Antibody changes against an S1 motif domain-containing protein

The target is an S1 motif domain-containing protein, or possibly one domain of it: MRQGVLMLTDHQECRVTVTAVAPVGVLVDADGDEGFIDQAKLPSWWSDVPHVSVGDRLRAVVLDASRTPPRLSALPGDMRRAETLRRTGQ

The starting antibody Fv has heavy (HC) and light (LC) chains, each numbered sequentially: VH: QVQLVQSGSEVKKPGASVKVSCKASGYISDDEIISWVRQAPGQGLEWMGWIDLHADATKYGNNLQGRVTVTTDTSTATAYMEVRSLTSDDTAVYYCARFPYDRDDETDDVWGQGTLVTVSS VL: DVVMTQSPLSLPVTLGQPASISCRSSQSFDEVFGDYYINWFQQRPGQSPRRLIYKGSIRDSGVPDRFSGSGSGTTFTLKISRVEAEDVGIYYCMQDYYFPTTFGQGTKVEIK

Co-folded model of the target and the binder:
Amino acid sequence: MRQGVLMLTDHQECRVTVTAVAPVGVLVDADGDEGFIDQAKLPSWWSDVPHVSVGDRLRAVVLDASRTPPRLSALPGDMRRAETLRRTGQ
Amino acid sequence: QVQLVQSGSEVKKPGASVKVSCKASGYISDDEIISWVRQAPGQGLEWMGWIDLHADATKYGNNLQGRVTVTTDTSTATAYMEVRSLTSDDTAVYYCARFPYDRDDETDDVWGQGTLVTVSS
Amino acid sequence: DVVMTQSPLSLPVTLGQPASISCRSSQSFDEVFGDYYINWFQQRPGQSPRRLIYKGSIRDSGVPDRFSGSGSGTTFTLKISRVEAEDVGIYYCMQDYYFPTTFGQGTKVEIK
């Protein structure tokens, strides 16, 4: 089994799988790394899109890898901002 | 550091509308969420709703969605809150505040100075 | 909406003595990452509110260590170990776990 799974880094895009749902947000798995998406960082908070369920796969971006667990966002605007930050060297 | 500066006090009649401004000055992050909280005289704090300044997205507290509208002007870093169909129950000090979107975030809250809105006949 | 009920509503205290404020919720909260999403705010006379405690027990920047928060489930407490004159004001608990976010009704702390 491979050791040293690559750690998440700020502004990294990834696909994640929802592992738990709570009122405050969702826990996700990003290729073996745990993450958290606050409810305000899910589209369903701001619009009529359906709430996510355990097992759903989402596109996400890392907002803050220094947190435990790392904080991610599924908002398209955050993904666009992260792309700009990666391009400009953050 | 960020400061939030609000527009001055207002006196309104029942049935009118009021629009309160909240201008951010100093350094701010583009992903901040501005919240609106009110406080009736001698009463506690009541959540009104919030807006993502960057995403131009809004969310309101229950029982207020029909009368409250929040907007922004990103060129001046100013958020606005309008309350329509005022009644005497809307007499309050209205605050804008920045809360971290992340409930675990250690970043300090920042509050505007408050705007007194008095609704009287 | 989750109702947060504070006790007492008025709290006259003697300088240098401890003070304790209770906040009870209408619904039980779960821990998130080992902590409860309960905040405590202070509003000094004529001033805007200021957060003192977040995640149930963590002091915000610049908050004196005489302030402490604790609790679990439905009951949460803010303590001031030795009240100083600058501690006069109204204290609010706030839950940030269920939508919408709700405040307690406030506890007015006064020097007697």

All structures and effects described come from computational prediction and may not reflect real binding.

Q: True or false: HC Y101L, in CDR-H3, would raise the binder's predicted affinity.

A: False; it falls. Tyrosine lies against target D38, K41 and L63, while leucine no longer reaches L63, and HC R103 loses target V24. The shorter side chain probably covers this surface less well. The starting design remains the baseline.

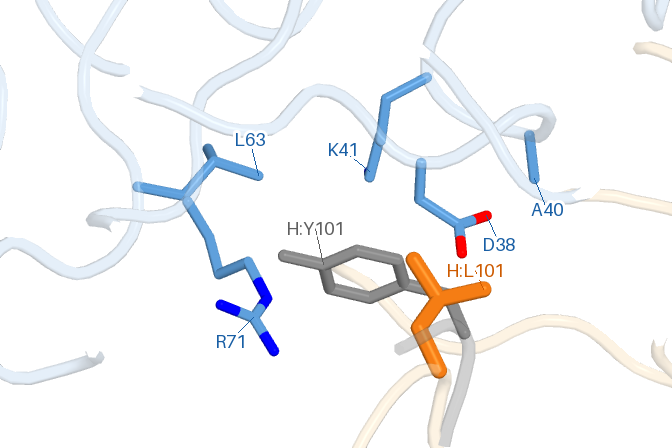
HC Y101L near target D38, K41 and L63, with the old side chain gray, the new one orange and target residues blue. Each close-up shows one of several predicted models, with close polar atoms joined by dashes; the description keeps to bonds found in a majority of the models.

Q: Is the binder predicted to be worse than the baseline after LC Y98F, in CDR-L3?

A: No, it binds about the same. Either ring rests against target P23, so the hydroxyl seems dispensable. HC D31 loses its salt bridge to target R81 at no apparent cost. The change is not kept.

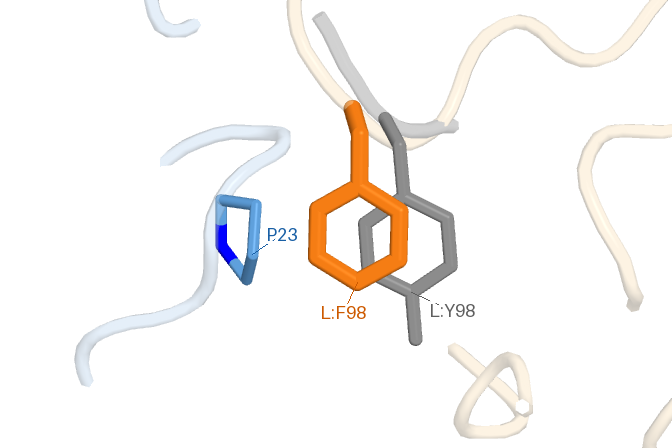
LC Y98F beside target P23.

Q: Suppose HC W50F were present in CDR-H2. Would predicted binding be poorer?

A: Yes, poorer. Tryptophan meets the target's helical W45 and W46, whereas the mutant cannot be placed reliably on the target. Phenylalanine may offer too little ring surface for this aromatic pair. Tryptophan stays.

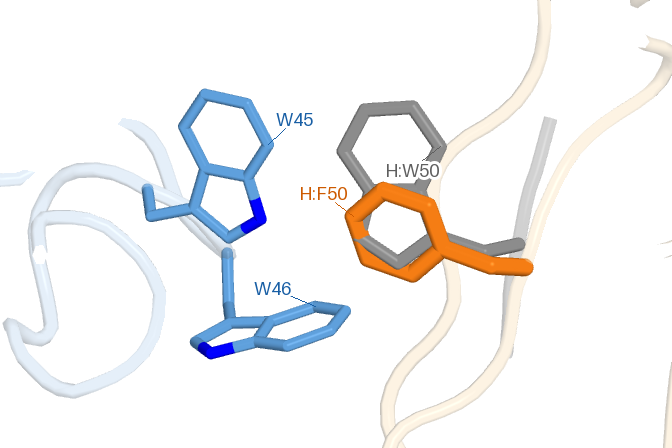
HC W50F with target W45 and W46.

Q: True or false: LC F99Y, in CDR-L3, would boost computed affinity.

A: False; it stays level. Tyrosine preserves the contact with target W45, touches Q39 and hydrogen-bonds to D38. The new bond may only repay the cost of taking those polar groups out of water. The baseline stands.

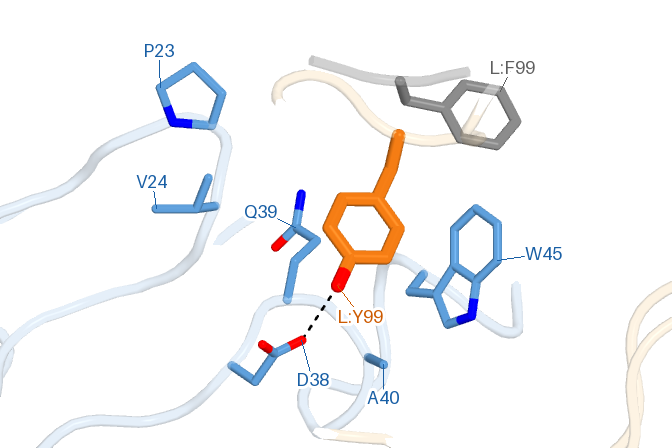
LC F99Y near target D38, Q39 and W45.

Q: Does HC K59R, in CDR-H2, make a worse binder in the model?

A: No, it binds about as well. Like lysine, arginine hydrogen-bonds to the backbone of target W45 and lies along W46, although both it and HC W50 lose their packing with W45. Either long, flexible donor appears to serve, and lysine is retained.

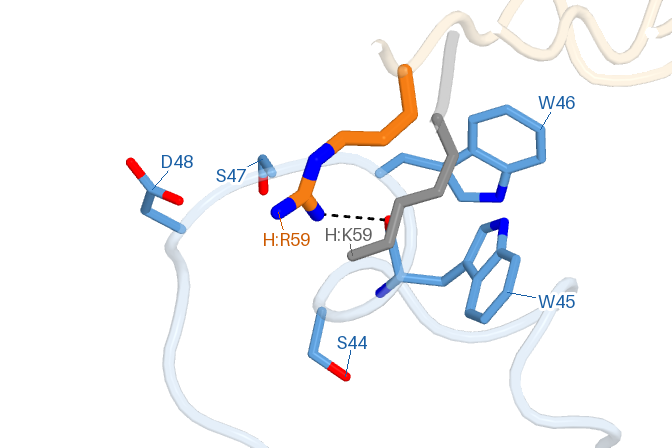
HC K59R beside target W45 and W46.

Q: Suppose CDR-H2 carried HC A57S. Would we expect a poorer binder?

A: No, one about as good as before. Serine touches target W46 as alanine does, and a small hydroxyl probably adds little against that ring. Nearby, HC A55 gains target L75 while HC W50 loses W45. Serine is not adopted.

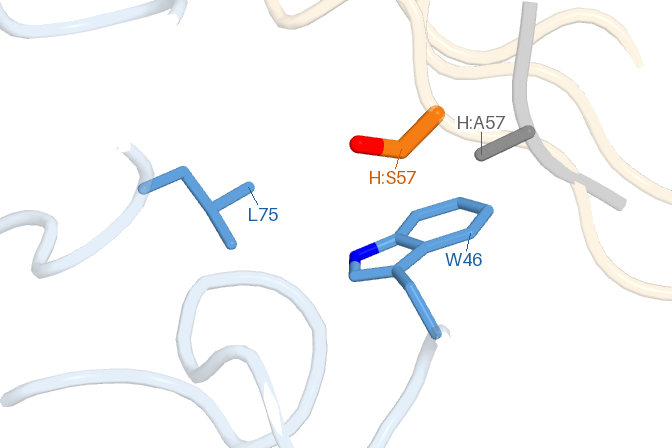
HC A57S with target W46 and L75.

Q: True or false: HC S29I, in CDR-H1, would increase predicted affinity.

A: False; it holds steady. Serine only grazes target R81, and isoleucine finds no lasting partner, so its greasy surface presumably goes unused. HC D30 gains a salt bridge to R81, but contacts slip elsewhere. The baseline is unchanged.

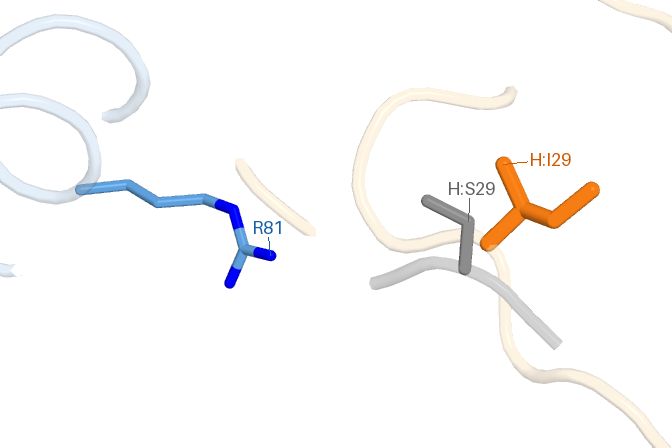
HC S29I near target R81.

Q: Is modelled binding worse than the baseline's after HC A57L, in CDR-H2?

A: No, it is better. The partner is still target W46, but leucine probably buries more of the ring than alanine or serine can. The salt bridge to target R81 also passes from HC D31 to HC D30. This mutant becomes the baseline.

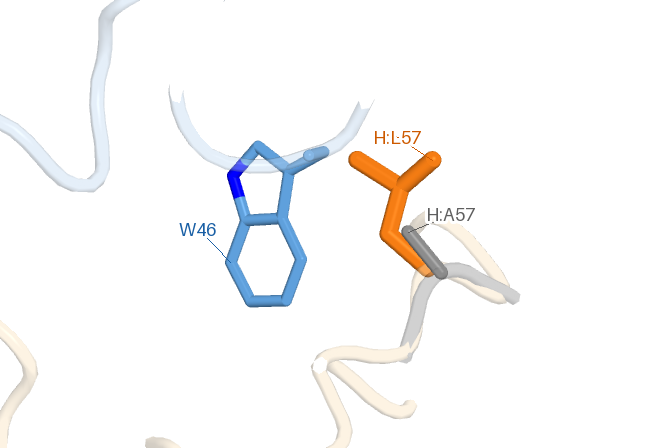
HC A57L beside target W46.

Q: Suppose HC Y101T were added in CDR-H3. Would the predicted binder be poorer?

A: Yes, much poorer. Where tyrosine spans target D38, K41 and L63, threonine only brushes D38. The binder shifts position, HC I33 leaving target W46 and LC F33 leaving target P69. As with leucine, losing the long ring seems to remove a support. Tyrosine stays.

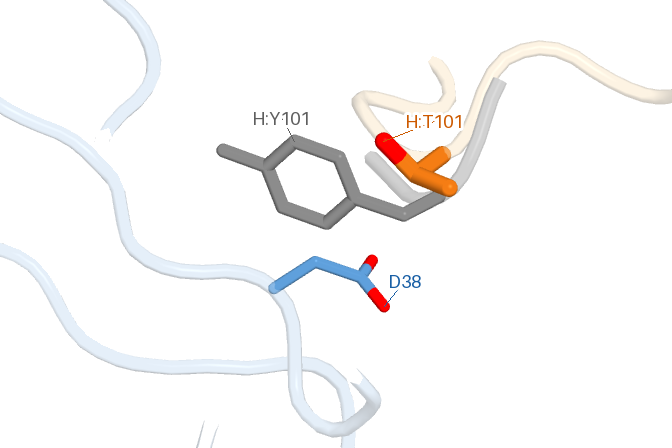
HC Y101T near target D38, with the old binder laid onto the new pose.

Q: True or false: LC F33I, in CDR-L1, would strengthen computed binding.

A: False; it weakens sharply. Phenylalanine sits against a nonpolar patch of target L27, F36 and P69, and with isoleucine no dependable binding arrangement emerges. Being hydrophobic is apparently not enough without the flat ring's shape and reach. The change is dropped.

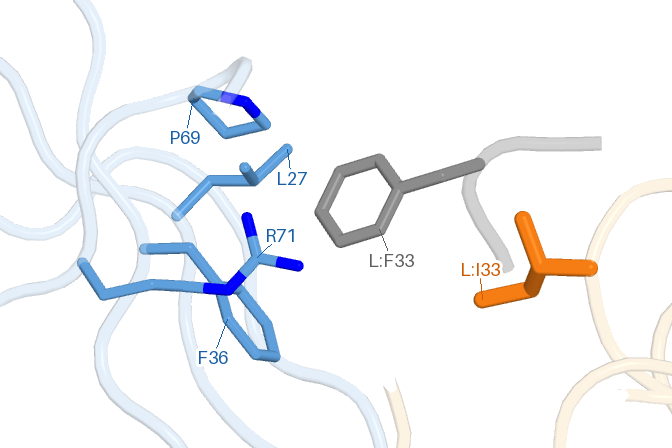
LC F33I laid onto the earlier pose, near target L27, F36 and P69.

Q: Is the binder expected to be worse after HC K59Y, in CDR-H2?

A: Yes, far worse. Lysine lies along target W45 and W46 and bonds to the W45 backbone, but the mutant's placement is uncertain. A rigid, neutral ring probably cannot deliver that bond the way lysine and arginine do. Lysine remains.

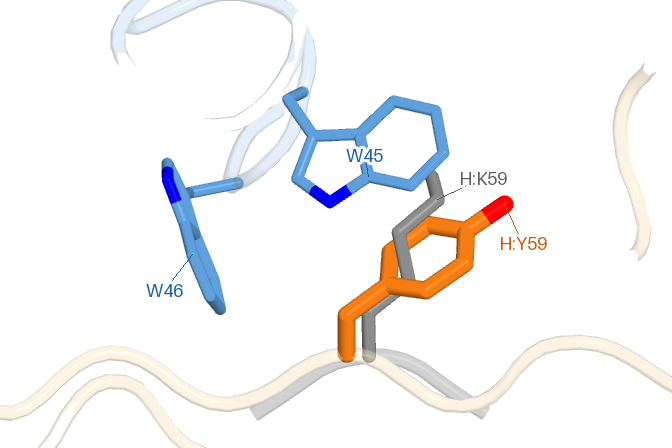
HC K59Y with target W45 and W46.

Q: Suppose CDR-H3 had HC D104E. Would modelled binding suffer?

A: Yes, severely. Both acids form a salt bridge with target R71, yet in the mutant HC W50 loses target W46 and LC V32 loses target V24. The extra carbon may unsettle the wider fit, though the local contact does not explain so large a drop. Aspartate is kept.

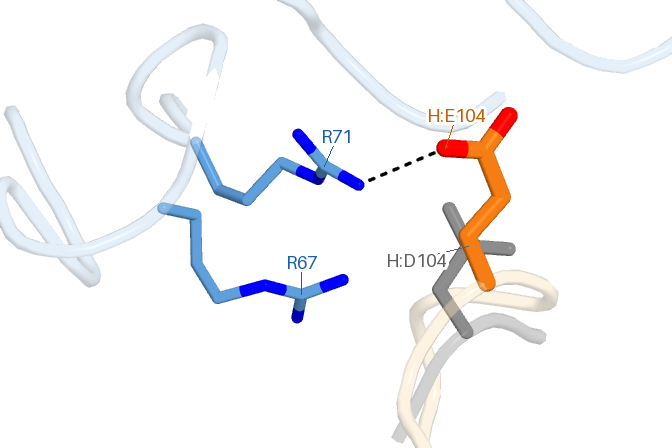
HC D104E near target R67 and R71.

Q: True or false: LC F33D, in CDR-L1, would improve predicted affinity.

A: False; it drops steeply. The ring that covers target L27, F36 and P69 is gone, and again no trustworthy complex results. Aspartate lacks that shape, and its charge would be costly to bury on a nonpolar patch. The baseline holds.

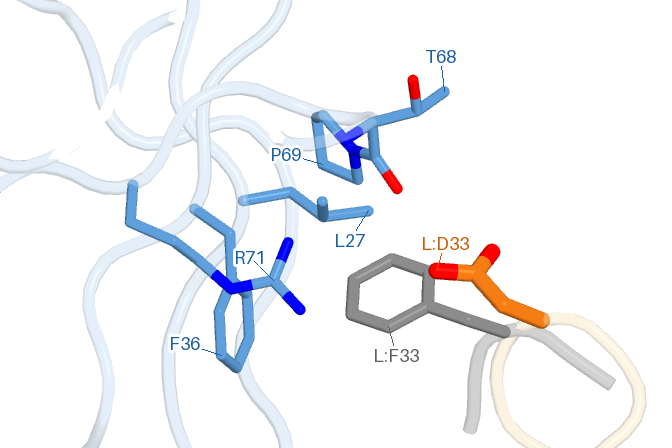
LC F33D laid onto the earlier pose, near target L27, F36 and P69.

Q: Is predicted binding worse after LC F99Y, in CDR-L3, now that the baseline carries HC A57L?

A: Yes, much worse. Tyrosine keeps the contact with target W45, but the D38 hydrogen bond and Q39 contact seen earlier do not form. An unpaired hydroxyl might be a burden, though the contacts do not account for the size of the loss. A change that is neutral in one background need not be in another. Phenylalanine stays.

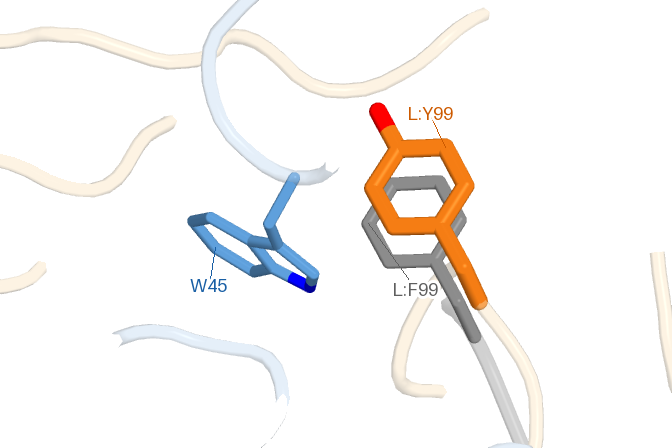
LC F99Y beside target W45.

Q: Suppose HC S29F were placed in CDR-H1. Would the computed binding be poorer?

A: Yes, poorer. Neither serine nor phenylalanine holds any consistent contact with the target here. The salt bridge to target R81 returns from HC D30 to HC D31, so the bulky ring may disturb its own loop, but the cause is unclear. The change is set aside.

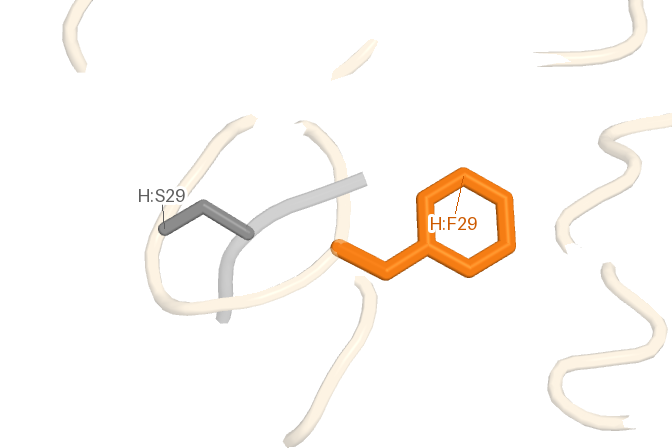
HC S29F, with no target residue close enough to be drawn.

Q: True or false: HC A55E, in CDR-H2, would boost the expected affinity.

A: True, it rises greatly. Alanine has no stable partner, whereas glutamate lies against target L75 and G77, hydrogen-bonds to the backbone of G77 and D78, and forms a salt bridge with R81. Backbone NH groups at the start of a helix typically welcome a carboxylate. These gains presumably outweigh having target D78's negative charge close to both HC E55 and HC D30. This mutant is the new baseline.

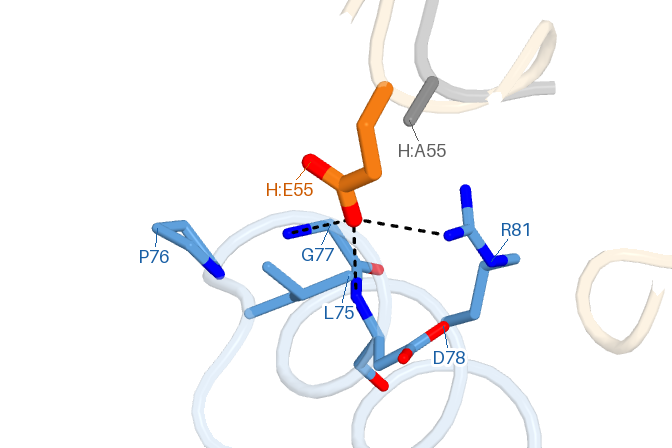
HC A55E with target L75, G77, D78 and R81.

Q: Is the binder predicted to be worse after HC Y101T, in CDR-H3, with HC A55E also present?

A: Yes, it binds worse. Threonine only skims target D38, A40 and K41 and misses L63, while HC D30 loses a backbone hydrogen bond to target K41. The penalty is milder than before, perhaps because HC E55 helps hold the binder in place. Tyrosine is retained.

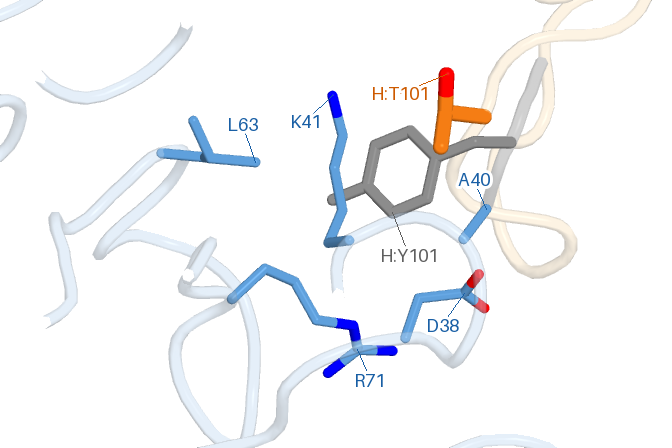
HC Y101T near target D38, A40, K41 and L63.

The best design overall carries HC A57L and HC A55E, and is predicted to bind far better than the start, with a confidently modelled interface: VH: QVQLVQSGSEVKKPGASVKVSCKASGYISDDEIISWVRQAPGQGLEWMGWIDLHEDLTKYGNNLQGRVTVTTDTSTATAYMEVRSLTSDDTAVYYCARFPYDRDDETDDVWGQGTLVTVSS VL: DVVMTQSPLSLPVTLGQPASISCRSSQSFDEVFGDYYINWFQQRPGQSPRRLIYKGSIRDSGVPDRFSGSGSGTTFTLKISRVEAEDVGIYYCMQDYYFPTTFGQGTKVEIK

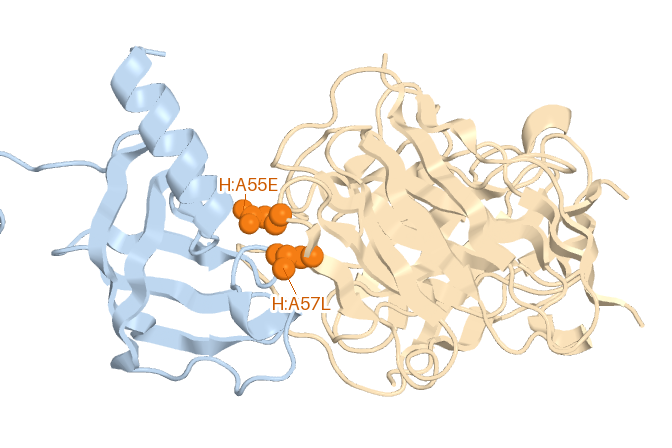
The final complex, with the target pale blue, the binder pale orange and side chains that differ from the start as orange spheres.

So what does this target want? Around its W45 and W46, the predictions favor tryptophan at HC 50, a larger aliphatic such as leucine at HC 57, a flexible cationic donor at HC 59 and phenylalanine at LC 99. They favor glutamate at HC 55, reaching the target's G77 and D78 backbone and R81. They also favor broad rings elsewhere: tyrosine at HC 101 across target D38, K41 and L63, and phenylalanine at LC 33 over target L27, F36 and P69. Either tyrosine or phenylalanine at LC 98 suits target P23.

Complementary charges complete the modelled interface, with aspartate preferred at HC 104 against target R71. HC D102 pairs with target R67 and R71, HC R103 with target D38, and HC D30 with target R81, though these three positions are untested.

The predictions argue against shrinking the rings at HC 50, HC 101 or LC 33, putting tyrosine at HC 59 or LC 99, lengthening HC D104, or adding a bulky ring at HC 29, where it finds nothing to touch.